How does a small protein grip a surface that mixes greasy side chains with an exposed strand edge? The greasy groups favor burial, while the strand's backbone needs hydrogen-bond partners to replace any water it loses. That is the problem posed by our target, a phage tail collar domain-containing protein from Pseudomonadota. Every structure and every shift in binding here is computed, not measured.

Here is the target: MKTALLAAAIATLAAPMPAYAGNDPFVGEIMLFSARYCPEDWVEADGRLLPIRGYDVLYTLLGNSYGGDGKTNFALPDLRKAIPAAATDQQKQLRYCIAMRGDYPRHP

And here is the 69-residue minibinder, our first running best: SLEDLSEEELRKLAEESARRILEELRKQAEEAEKRGAKRYSVAEEVKPRVLPGGVIRFTVPLKIRYRNQ

Co-folded model of the target and the binder:
């Protein structure tokens, strides 16, 4: 019982976490990101289907609002059309990413 | 990358992006309602935040609606 607390502390010292400034997201937050793909623990909001298993918190927030059968899968919103055109004219590879991990929205 | 943008440019980008996200989320949820969805999430606002390093985050409060009327 006490070994988990010891191992957890040492594990965080051994592996640097990806640090985005101010970056404990809530599940379901969106980020405008300039890269060819979304960073770890984020997925592009491009309308894809995800299994409900393993994405339960995000499914609780989104449900079937953007597609999926609501039994085994659900869809992310497709936000590719929401990228401002002026930003794409500046040779930026912009995409919206949605957070798959993080704090879930709760009362303070 | 977005790190090349000034603070004003980042603010303008974040605000325009928030409006576009909200519009698109509402449109896609409306299409789900037309397809007969009984339970769907509605976005009422999109709150942008500009973070250090040229990162823009968006909080999207969602409300669950039921089509029972």
């Amino acid at each position: 019982m006490k070994t988990a607390l010891l191992a957890a502390a040492i594990a965080t010292l051994a592996a640097p976490m990806p640090a985005y400034a101010g970056n404990d997201p809530f599940v379901g937050e969106i980020m405008l990101f300039s890269a060819r793909y979304c960073p770890e623990d984020w997925v592009e909001a491009d309308g894809r289907l995800l299994p409900i298993r393993g994405y339960d918190v995000l499914y609780t927030l989104l449900g079937n609002s953007y597609g999926g059968d609501g039994k085994t899968n659900f869809a992310l919103p497709d936000l590719r059309k929401a990228i401002p055109a002026a930003a794409t004219d500046q040779q930026k590879q912009l995409r919206y990413c949605i957070a798959m991990r993080g704090d879930y929205p709760r009362h303070p | 990358s977005l790190e090349d943008l000034s603070e004003e440019e980042l603010r303008k980008l974040a605000e325009e992006s928030a409006r576009r996200i909200l519009e698109e989320l509402r449109k896609q949820a409306e299409e789900a309602e037309k397809r007969g969805a009984k339970r769907y999430s509605v976005a009422e606002e999109v709150k942008p935040r500009v973070l250090p390093g040229g990162v823009i985050r968006f909080t999207v409060p969602l409300k669950i609606r039921y089509r029972n009327q």

## Positions 28 and 55

Binder Gln28 touches target Tyr66 and hydrogen-bonds to the target's Asp78 backbone; Val55 meets target Met31. Is there any binding penalty from p.Gln28Arg + p.Val55Pro?

None is predicted, and no bonus either. Both packing contacts survive, though the hydrogen bond goes. We carry forward only improvements, so the running best stands.

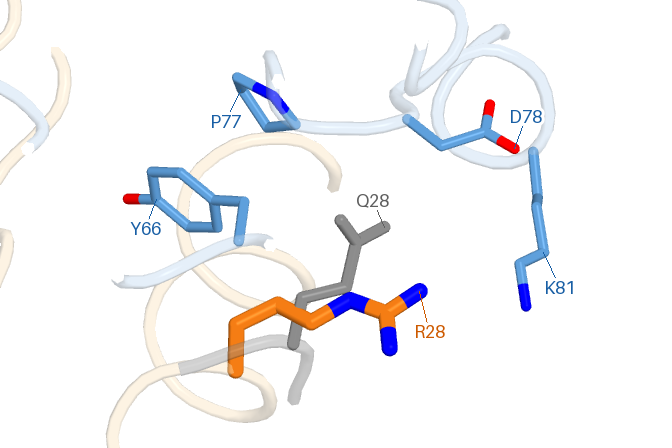
Position 28 in p.Gln28Arg, with the old side chain gray, the new one orange, and target Tyr66, Pro77 and Asp78 blue. These views use one predicted model apiece and draw its polar contacts as dashes; a bond that most other predictions lack is treated as absent in the text.

## Positions 20 and 52

Binder Arg20 lies against target Ala82 and Pro84; Pro52 has no steady partner. What is your verdict on p.Arg20Ile + p.Pro52Tyr: help, hindrance or neither?

A predicted hindrance. Isoleucine keeps arginine's partners and tyrosine finds none, but binder Ser17 loses its hydrogen bond to target Tyr96. The helix may sit differently, though we cannot blame either change alone.

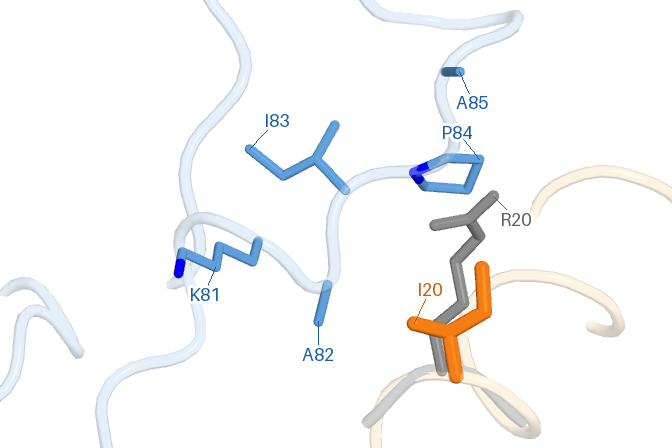
The change p.Arg20Ile beside target Ala82 and Pro84.

## Positions 17 and 35

Binder Ser17 nestles against target Pro84 and Tyr96, hydrogen-bonding to the latter; Arg35 grazes target Tyr66 and Gly67. Does p.Ser17Leu + p.Arg35His weaken or strengthen binding?

It weakens predicted binding. Leu17 keeps only target Pro84, which binder Leu13, Glu16 and Arg20 all lose, and His35 makes no lasting contact. Perhaps leucine's bulk props the helix away.

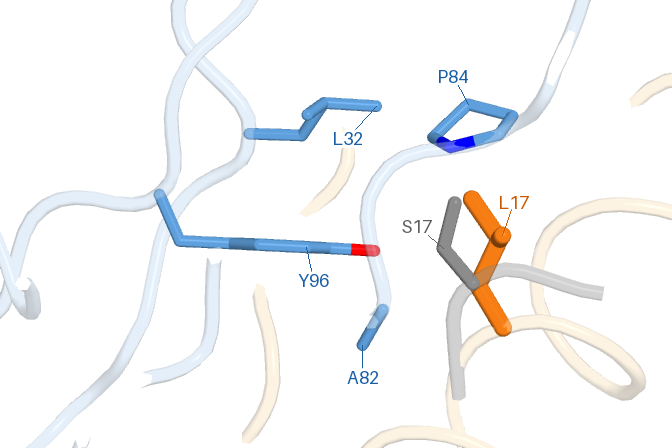
The change p.Ser17Leu beside target Pro84 and Tyr96.

## Positions 25 and 55

Binder Leu25 rests on target Tyr66, Pro77 and Leu79, and Val55 on target Met31. Any penalty from p.Leu25Ile + p.Val55Asp?

Neither penalty nor bonus is computed. Ile25 only skims its patch and Asp55 disengages, while binder Leu51 picks up target Asn23. Some looseness here seems tolerable.

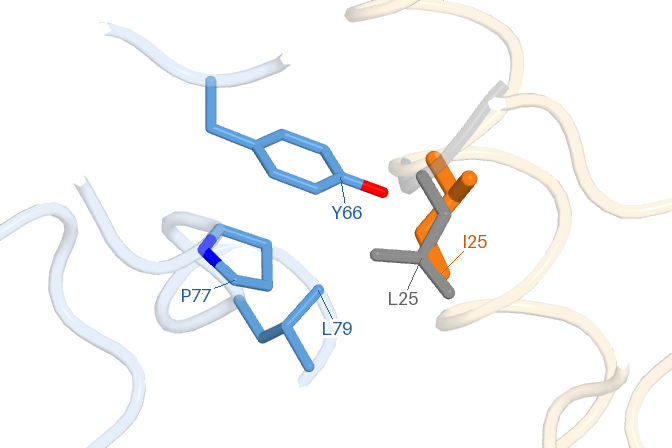
The change p.Leu25Ile near target Tyr66, Pro77 and Leu79.

## Positions 21 and 58

Binder Ile21 contacts target Ile30, Leu79 and Tyr96. Phe58 covers target Ile30, Met31, Leu32 and Tyr96, and pairs backbones with that Ile30. Would you call p.Ile21Leu + p.Phe58Leu a help, a hindrance or neither?

Neither, really, by prediction. Leu21 loses target Tyr96 and Leu58 loses target Leu32, but the backbone pairing holds. Leucines probably keep this core greasy enough.

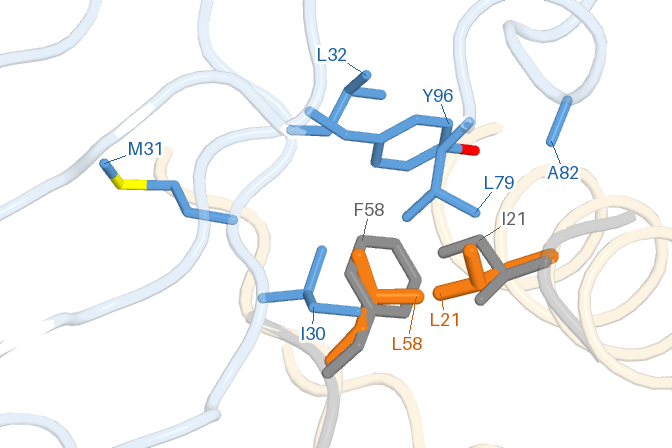
The changes p.Ile21Leu + p.Phe58Leu among target Ile30, Leu32, Leu79 and Tyr96.

## Positions 51 and 56

Binder Leu51 has no regular partner; Ile56 holds target Leu32 through both packing and a backbone hydrogen bond. Does p.Leu51Met + p.Ile56Trp weaken or strengthen binding?

It greatly weakens modelled binding. Trp56 keeps both interactions and Met51 brushes target Asn23. Elsewhere contacts shift, with binder Leu2 leaving target Leu94 and Ser17 losing its hydrogen bond. The large indole plausibly displaces its neighbors.

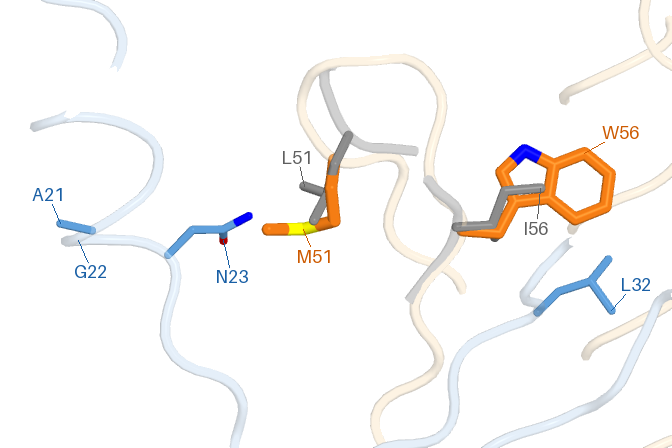
The changes p.Leu51Met + p.Ile56Trp near target Asn23 and Leu32.

## Positions 25 and 29

Binder Leu25 sits on target Tyr66, Pro77 and Leu79; Ala29 just reaches target Ser65 and Tyr66. Does p.Leu25Phe + p.Ala29Gln carry a penalty?

No, and no predicted bonus. Phe25 adds target Ile30, and Gln29 hydrogen-bonds to target Tyr66. Extra contacts need not pay, perhaps because a new hydrogen bond merely replaces one to water.

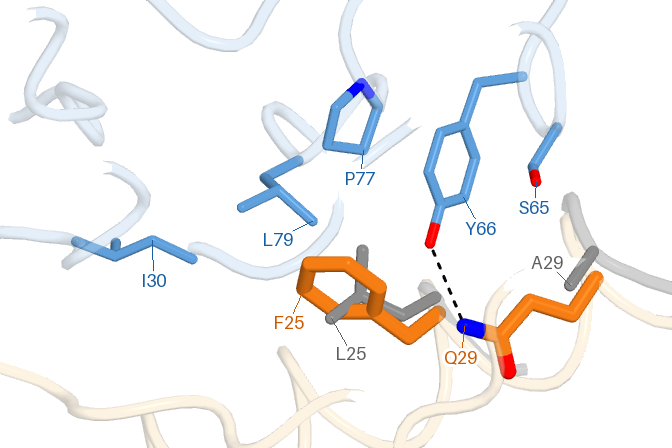
The changes p.Leu25Phe + p.Ala29Gln with target Ile30, Tyr66 and Pro77.

## Positions 35 and 56

Binder Arg35 skims target Tyr66 and Gly67, while Ile56 leans on target Leu32. Your verdict on p.Arg35Tyr + p.Ile56Val: help, hindrance or neither?

Neither, as computed. Tyr35 finds no stable contact; Val56 gives up the packing but retains the backbone hydrogen bond. That suggests strand pairing matters more here than side-chain coverage.

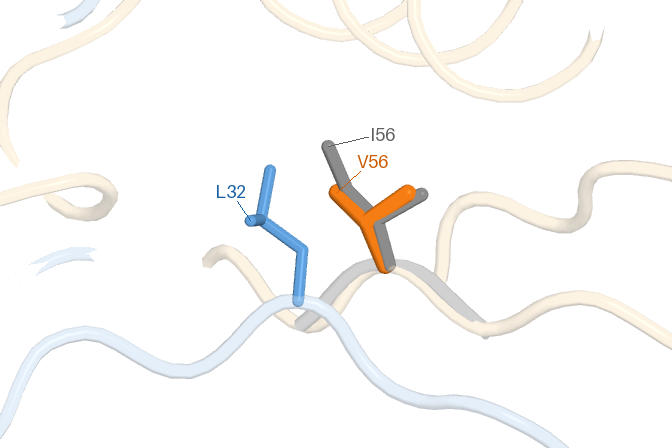
The change p.Ile56Val beside target Leu32.

## Positions 51 and 58

Binder Leu51 stands clear, while Phe58 spans target Ile30, Met31, Leu32 and Tyr96. Does p.Leu51Met + p.Phe58Leu weaken or strengthen binding?

Neither; predicted binding is steady. Met51 stays clear, and Leu58 holds only target Ile30, backbone bond included. Since methionine is tolerated here, tryptophan becomes the likelier culprit in the earlier Met51 and Trp56 mutant.

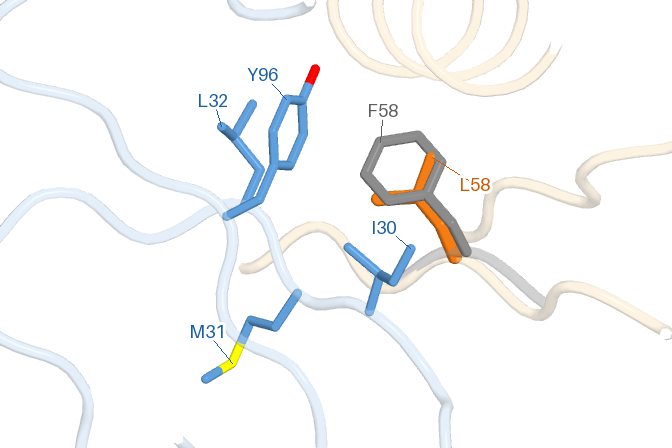
The change p.Phe58Leu with target Ile30, Met31, Leu32 and Tyr96.

## Positions 2 and 58

Binder Leu2 covers target Leu32 and Leu94, adjoining Phe58's patch around target Ile30. Any cost to binding from p.Leu2Gln + p.Phe58Leu?

None is expected, nor any gain. Gln2 makes only glancing contact, Leu58 again keeps target Ile30, and binder Ser1 meets target Lys92. The amino terminus appears adaptable.

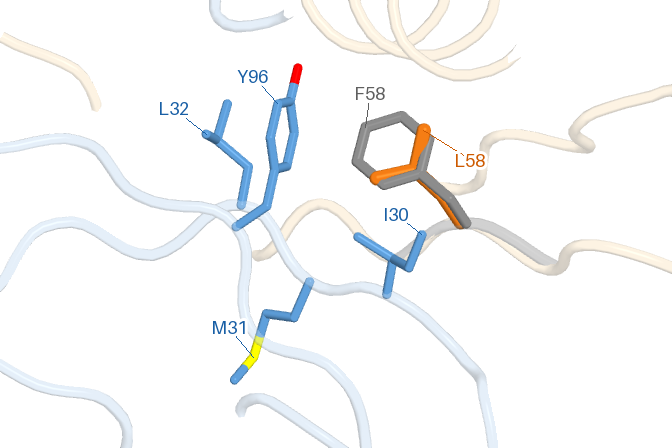
Target Ile30, Met31, Leu32 and Tyr96 around p.Phe58Leu.

## Positions 25 and 28

Binder Leu25 and Gln28 share target Tyr66; the first also meets target Pro77 and Leu79, the second the target's Asp78 backbone. Is p.Leu25Ile + p.Gln28Glu a help, a hindrance or neither?

Neither, the prediction says. Ile25 largely withdraws, while Glu28 keeps the hydrogen bond and adds target Pro77. Loss and gain may cancel, or both may be small.

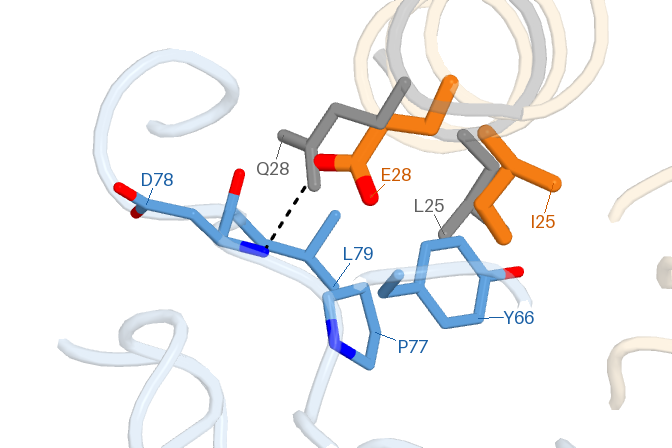
The changes p.Leu25Ile + p.Gln28Glu near target Tyr66, Pro77 and Asp78.

## Positions 28 and 37

Binder Gln28 still engages target Tyr66 and Asp78; Ala37, in a loop, touches nothing consistently. Does p.Gln28Met + p.Ala37Val weaken or strengthen binding?

It strengthens predicted binding, and this mutant becomes the running best. Met28 trades the hydrogen bond for packing across target Tyr66, Pro77 and Asp78; Val37 grazes target Asn64. Flexible, nonpolar methionine probably suits those rings, although valine may contribute.

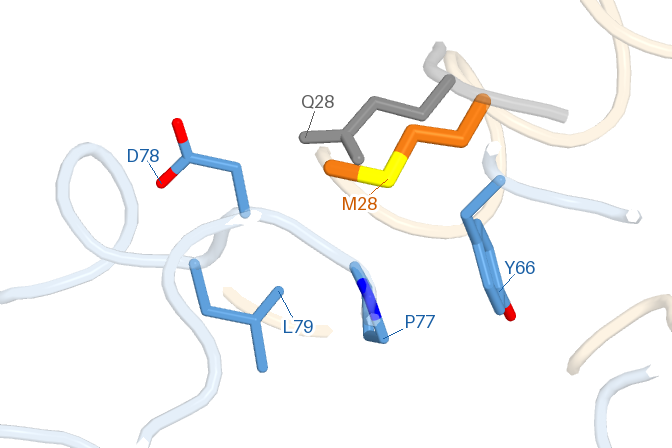
The change p.Gln28Met near target Tyr66, Pro77 and Asp78.

## Positions 41 and 62

Binder Ser41 hydrogen-bonds to the target's Leu61 backbone and, through its own backbone, to target Ser65. Binder Leu62 lightly touches target Leu61 and Leu62. Any penalty from p.Ser41Val + p.Leu62Tyr?

None; it is a predicted bonus, and both changes join the running best. Val41 keeps the bond to target Ser65 and settles against target Leu62 and Tyr66. Tyr62 covers target Gly28, Leu61 and Leu62, hydrogen-bonding to the glycine's backbone. Binder Arg39 now bonds to the target's Leu61 backbone. Together, the changes seem to bury more greasy surface while keeping polar groups paired.

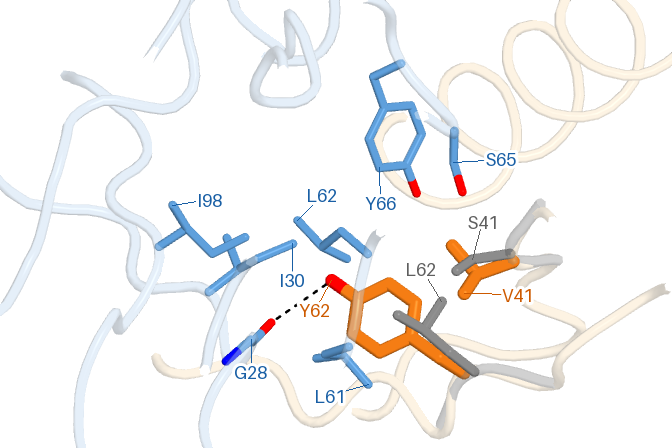
The changes p.Ser41Val + p.Leu62Tyr among target Gly28, Leu61, Leu62 and Tyr66.

## Positions 39 and 58

Binder Arg39 hydrogen-bonds to the backbone of target Thr60 and Leu61; Phe58 occupies the patch around target Ile30. Your verdict on p.Arg39Leu + p.Phe58Trp: help, hindrance or neither?

A large predicted hindrance. The mutant cannot be placed reliably on the target, so we have no contacts to read. Tryptophan may overfill the core, but that is conjecture, and Leu39 may share the blame.

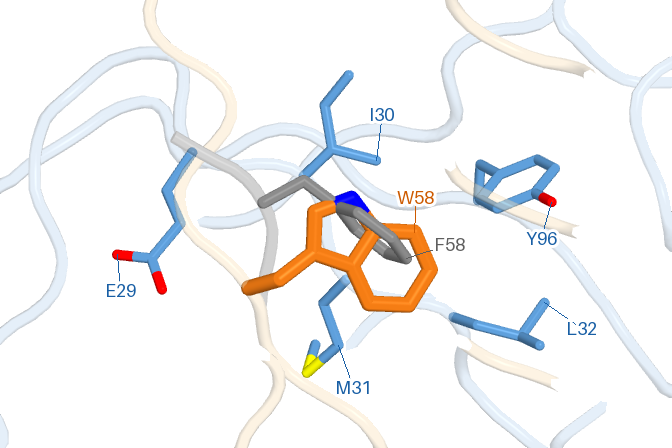
The change p.Phe58Trp with target Ile30, Met31, Leu32 and Tyr96.

## Positions 35 and 39

Binder Arg35 now brushes target Asn64, Ser65 and Gly67, while Arg39 bonds to target Thr60 and Leu61. Does p.Arg35Trp + p.Arg39Leu weaken or strengthen binding?

It weakens computed binding. Trp35 has no steady partner, Leu39 cannot make arginine's hydrogen bonds, and binder Tyr62 leaves target Gly28. Those losses need not be the cause; two greasy side chains with little to cover might also be costly.

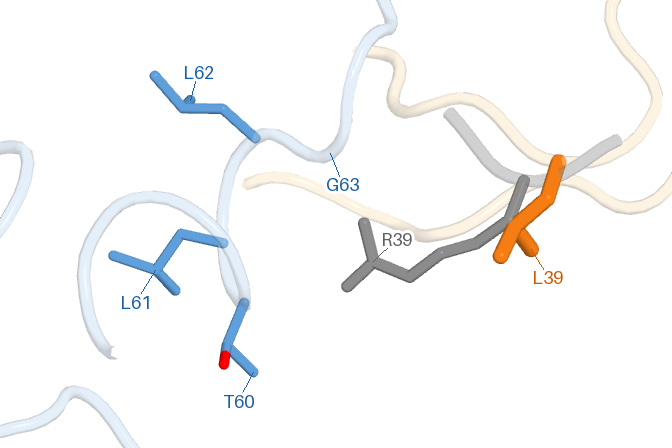
The change p.Arg39Leu beside target Thr60 and Leu61.

## Positions 17 and 37

Binder Ser17 touches target Pro84 and hydrogen-bonds to target Tyr96; Val37 just reaches target Asn64. Any penalty from p.Ser17Ile + p.Val37His?

Yes, a large one is predicted. His37 meets target Asn64. Ile17 keeps the packing without the hydrogen bond, and binder Leu2 and Leu13 lose target Leu32. Both mutants with a bulky, nonpolar residue 17 suffer, suggesting that a small hydroxyl-bearing side chain fits, though neither isolates it.

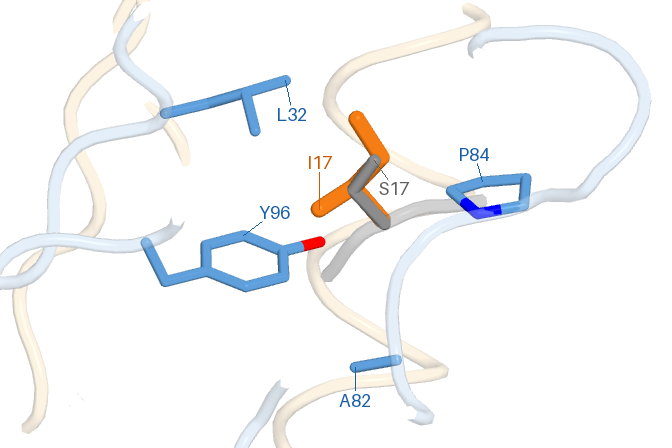
The change p.Ser17Ile among target Leu32, Pro84 and Tyr96.

## Positions 49 and 52

Binder Arg49 forms a salt bridge with target Glu29, and Pro52 now rests on target Tyr20. Would p.Arg49Gln + p.Pro52Ile help, hinder or do neither?

Neither, really, in the prediction. Both contacts vanish, so they appear dispensable. Salt bridges often earn little because water already accommodates their charges well.

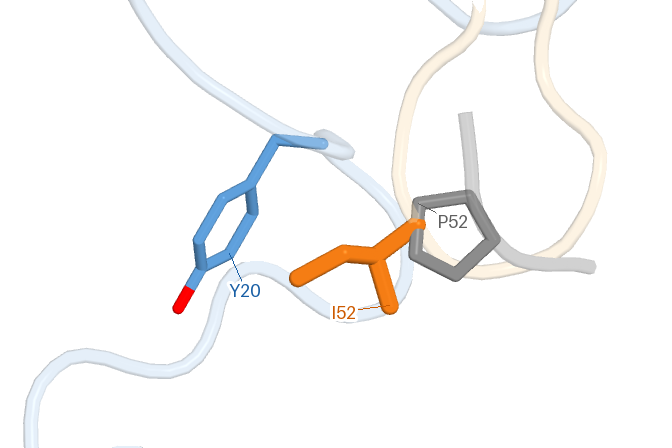
The change p.Pro52Ile near target Tyr20.

## Positions 16 and 39

Binder Glu16 lies against target Pro84; Arg39 holds the backbone of target Thr60 and Leu61. Does p.Glu16Lys + p.Arg39Trp weaken or strengthen binding?

Neither; modelled binding holds steady. Lys16 keeps target Pro84, and Trp39 covers target Leu62 and Gly63. Arg39's bonds and binder Tyr62's hold on target Gly28 disappear again, so neither seems essential. Tryptophan's packing, or new bonds from binder Arg20 and Arg35 to the target backbone, may compensate.

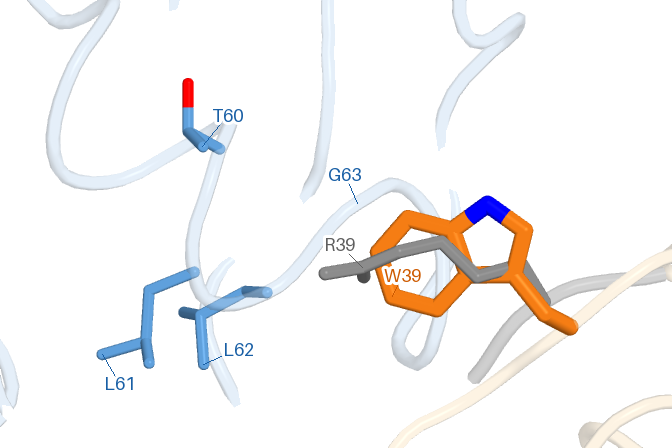
The change p.Arg39Trp beside target Thr60, Leu61, Leu62 and Gly63.

## What does this target want?

The overall best carries p.Gln28Met + p.Ala37Val + p.Ser41Val + p.Leu62Tyr. It is predicted to bind far better than the start, with a confidently modelled interface.

Its sequence is: SLEDLSEEELRKLAEESARRILEELRKMAEEAEKRGVKRYVVAEEVKPRVLPGGVIRFTVPYKIRYRNQ

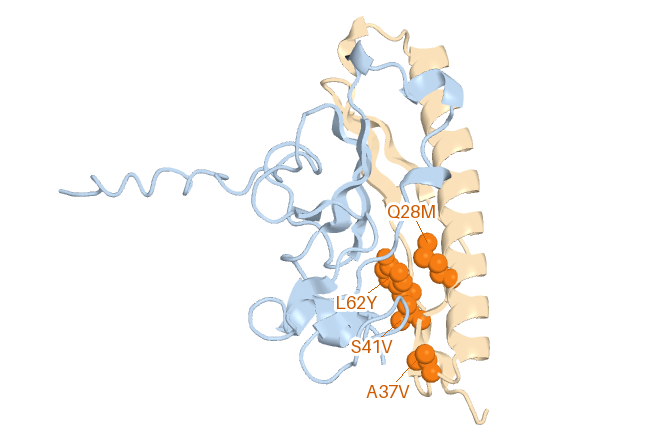
The final complex, with the target pale blue, the binder pale orange, and side chains that differ from the start as orange spheres.

The predictions favor a binder strand whose residues 56 and 58 pair backbones with target Leu32 and Ile30. Both suit hydrophobic side chains of limited size: isoleucine or valine at 56, phenylalanine or leucine at 58. Alongside, the binder helix lays nonpolar residues 13, 21 and 25 across the target's greasy face, with little Ser17 hydrogen-bonding to target Tyr96.

The predicted gains, each from a pair of changes, cluster around target Leu61, Leu62, Tyr66 and Pro77. There the favored binder offers flexible methionine at 28, compact valine at 41 and tyrosine at 62, with valine at 37 on the fringe. Binder position 39 accepts arginine or tryptophan, and positions 2, 16, 49 and 55 tolerate the substitutions tried.

What should we avoid? Remembering that no change is tested alone, the predictions disfavor bulky nonpolar residues at binder position 17, tryptophan at 56 or 58, leucine at 39, and isoleucine at 20 combined with tyrosine at 52. They favor keeping the core's fit and extending nonpolar packing where the target has surface to receive it.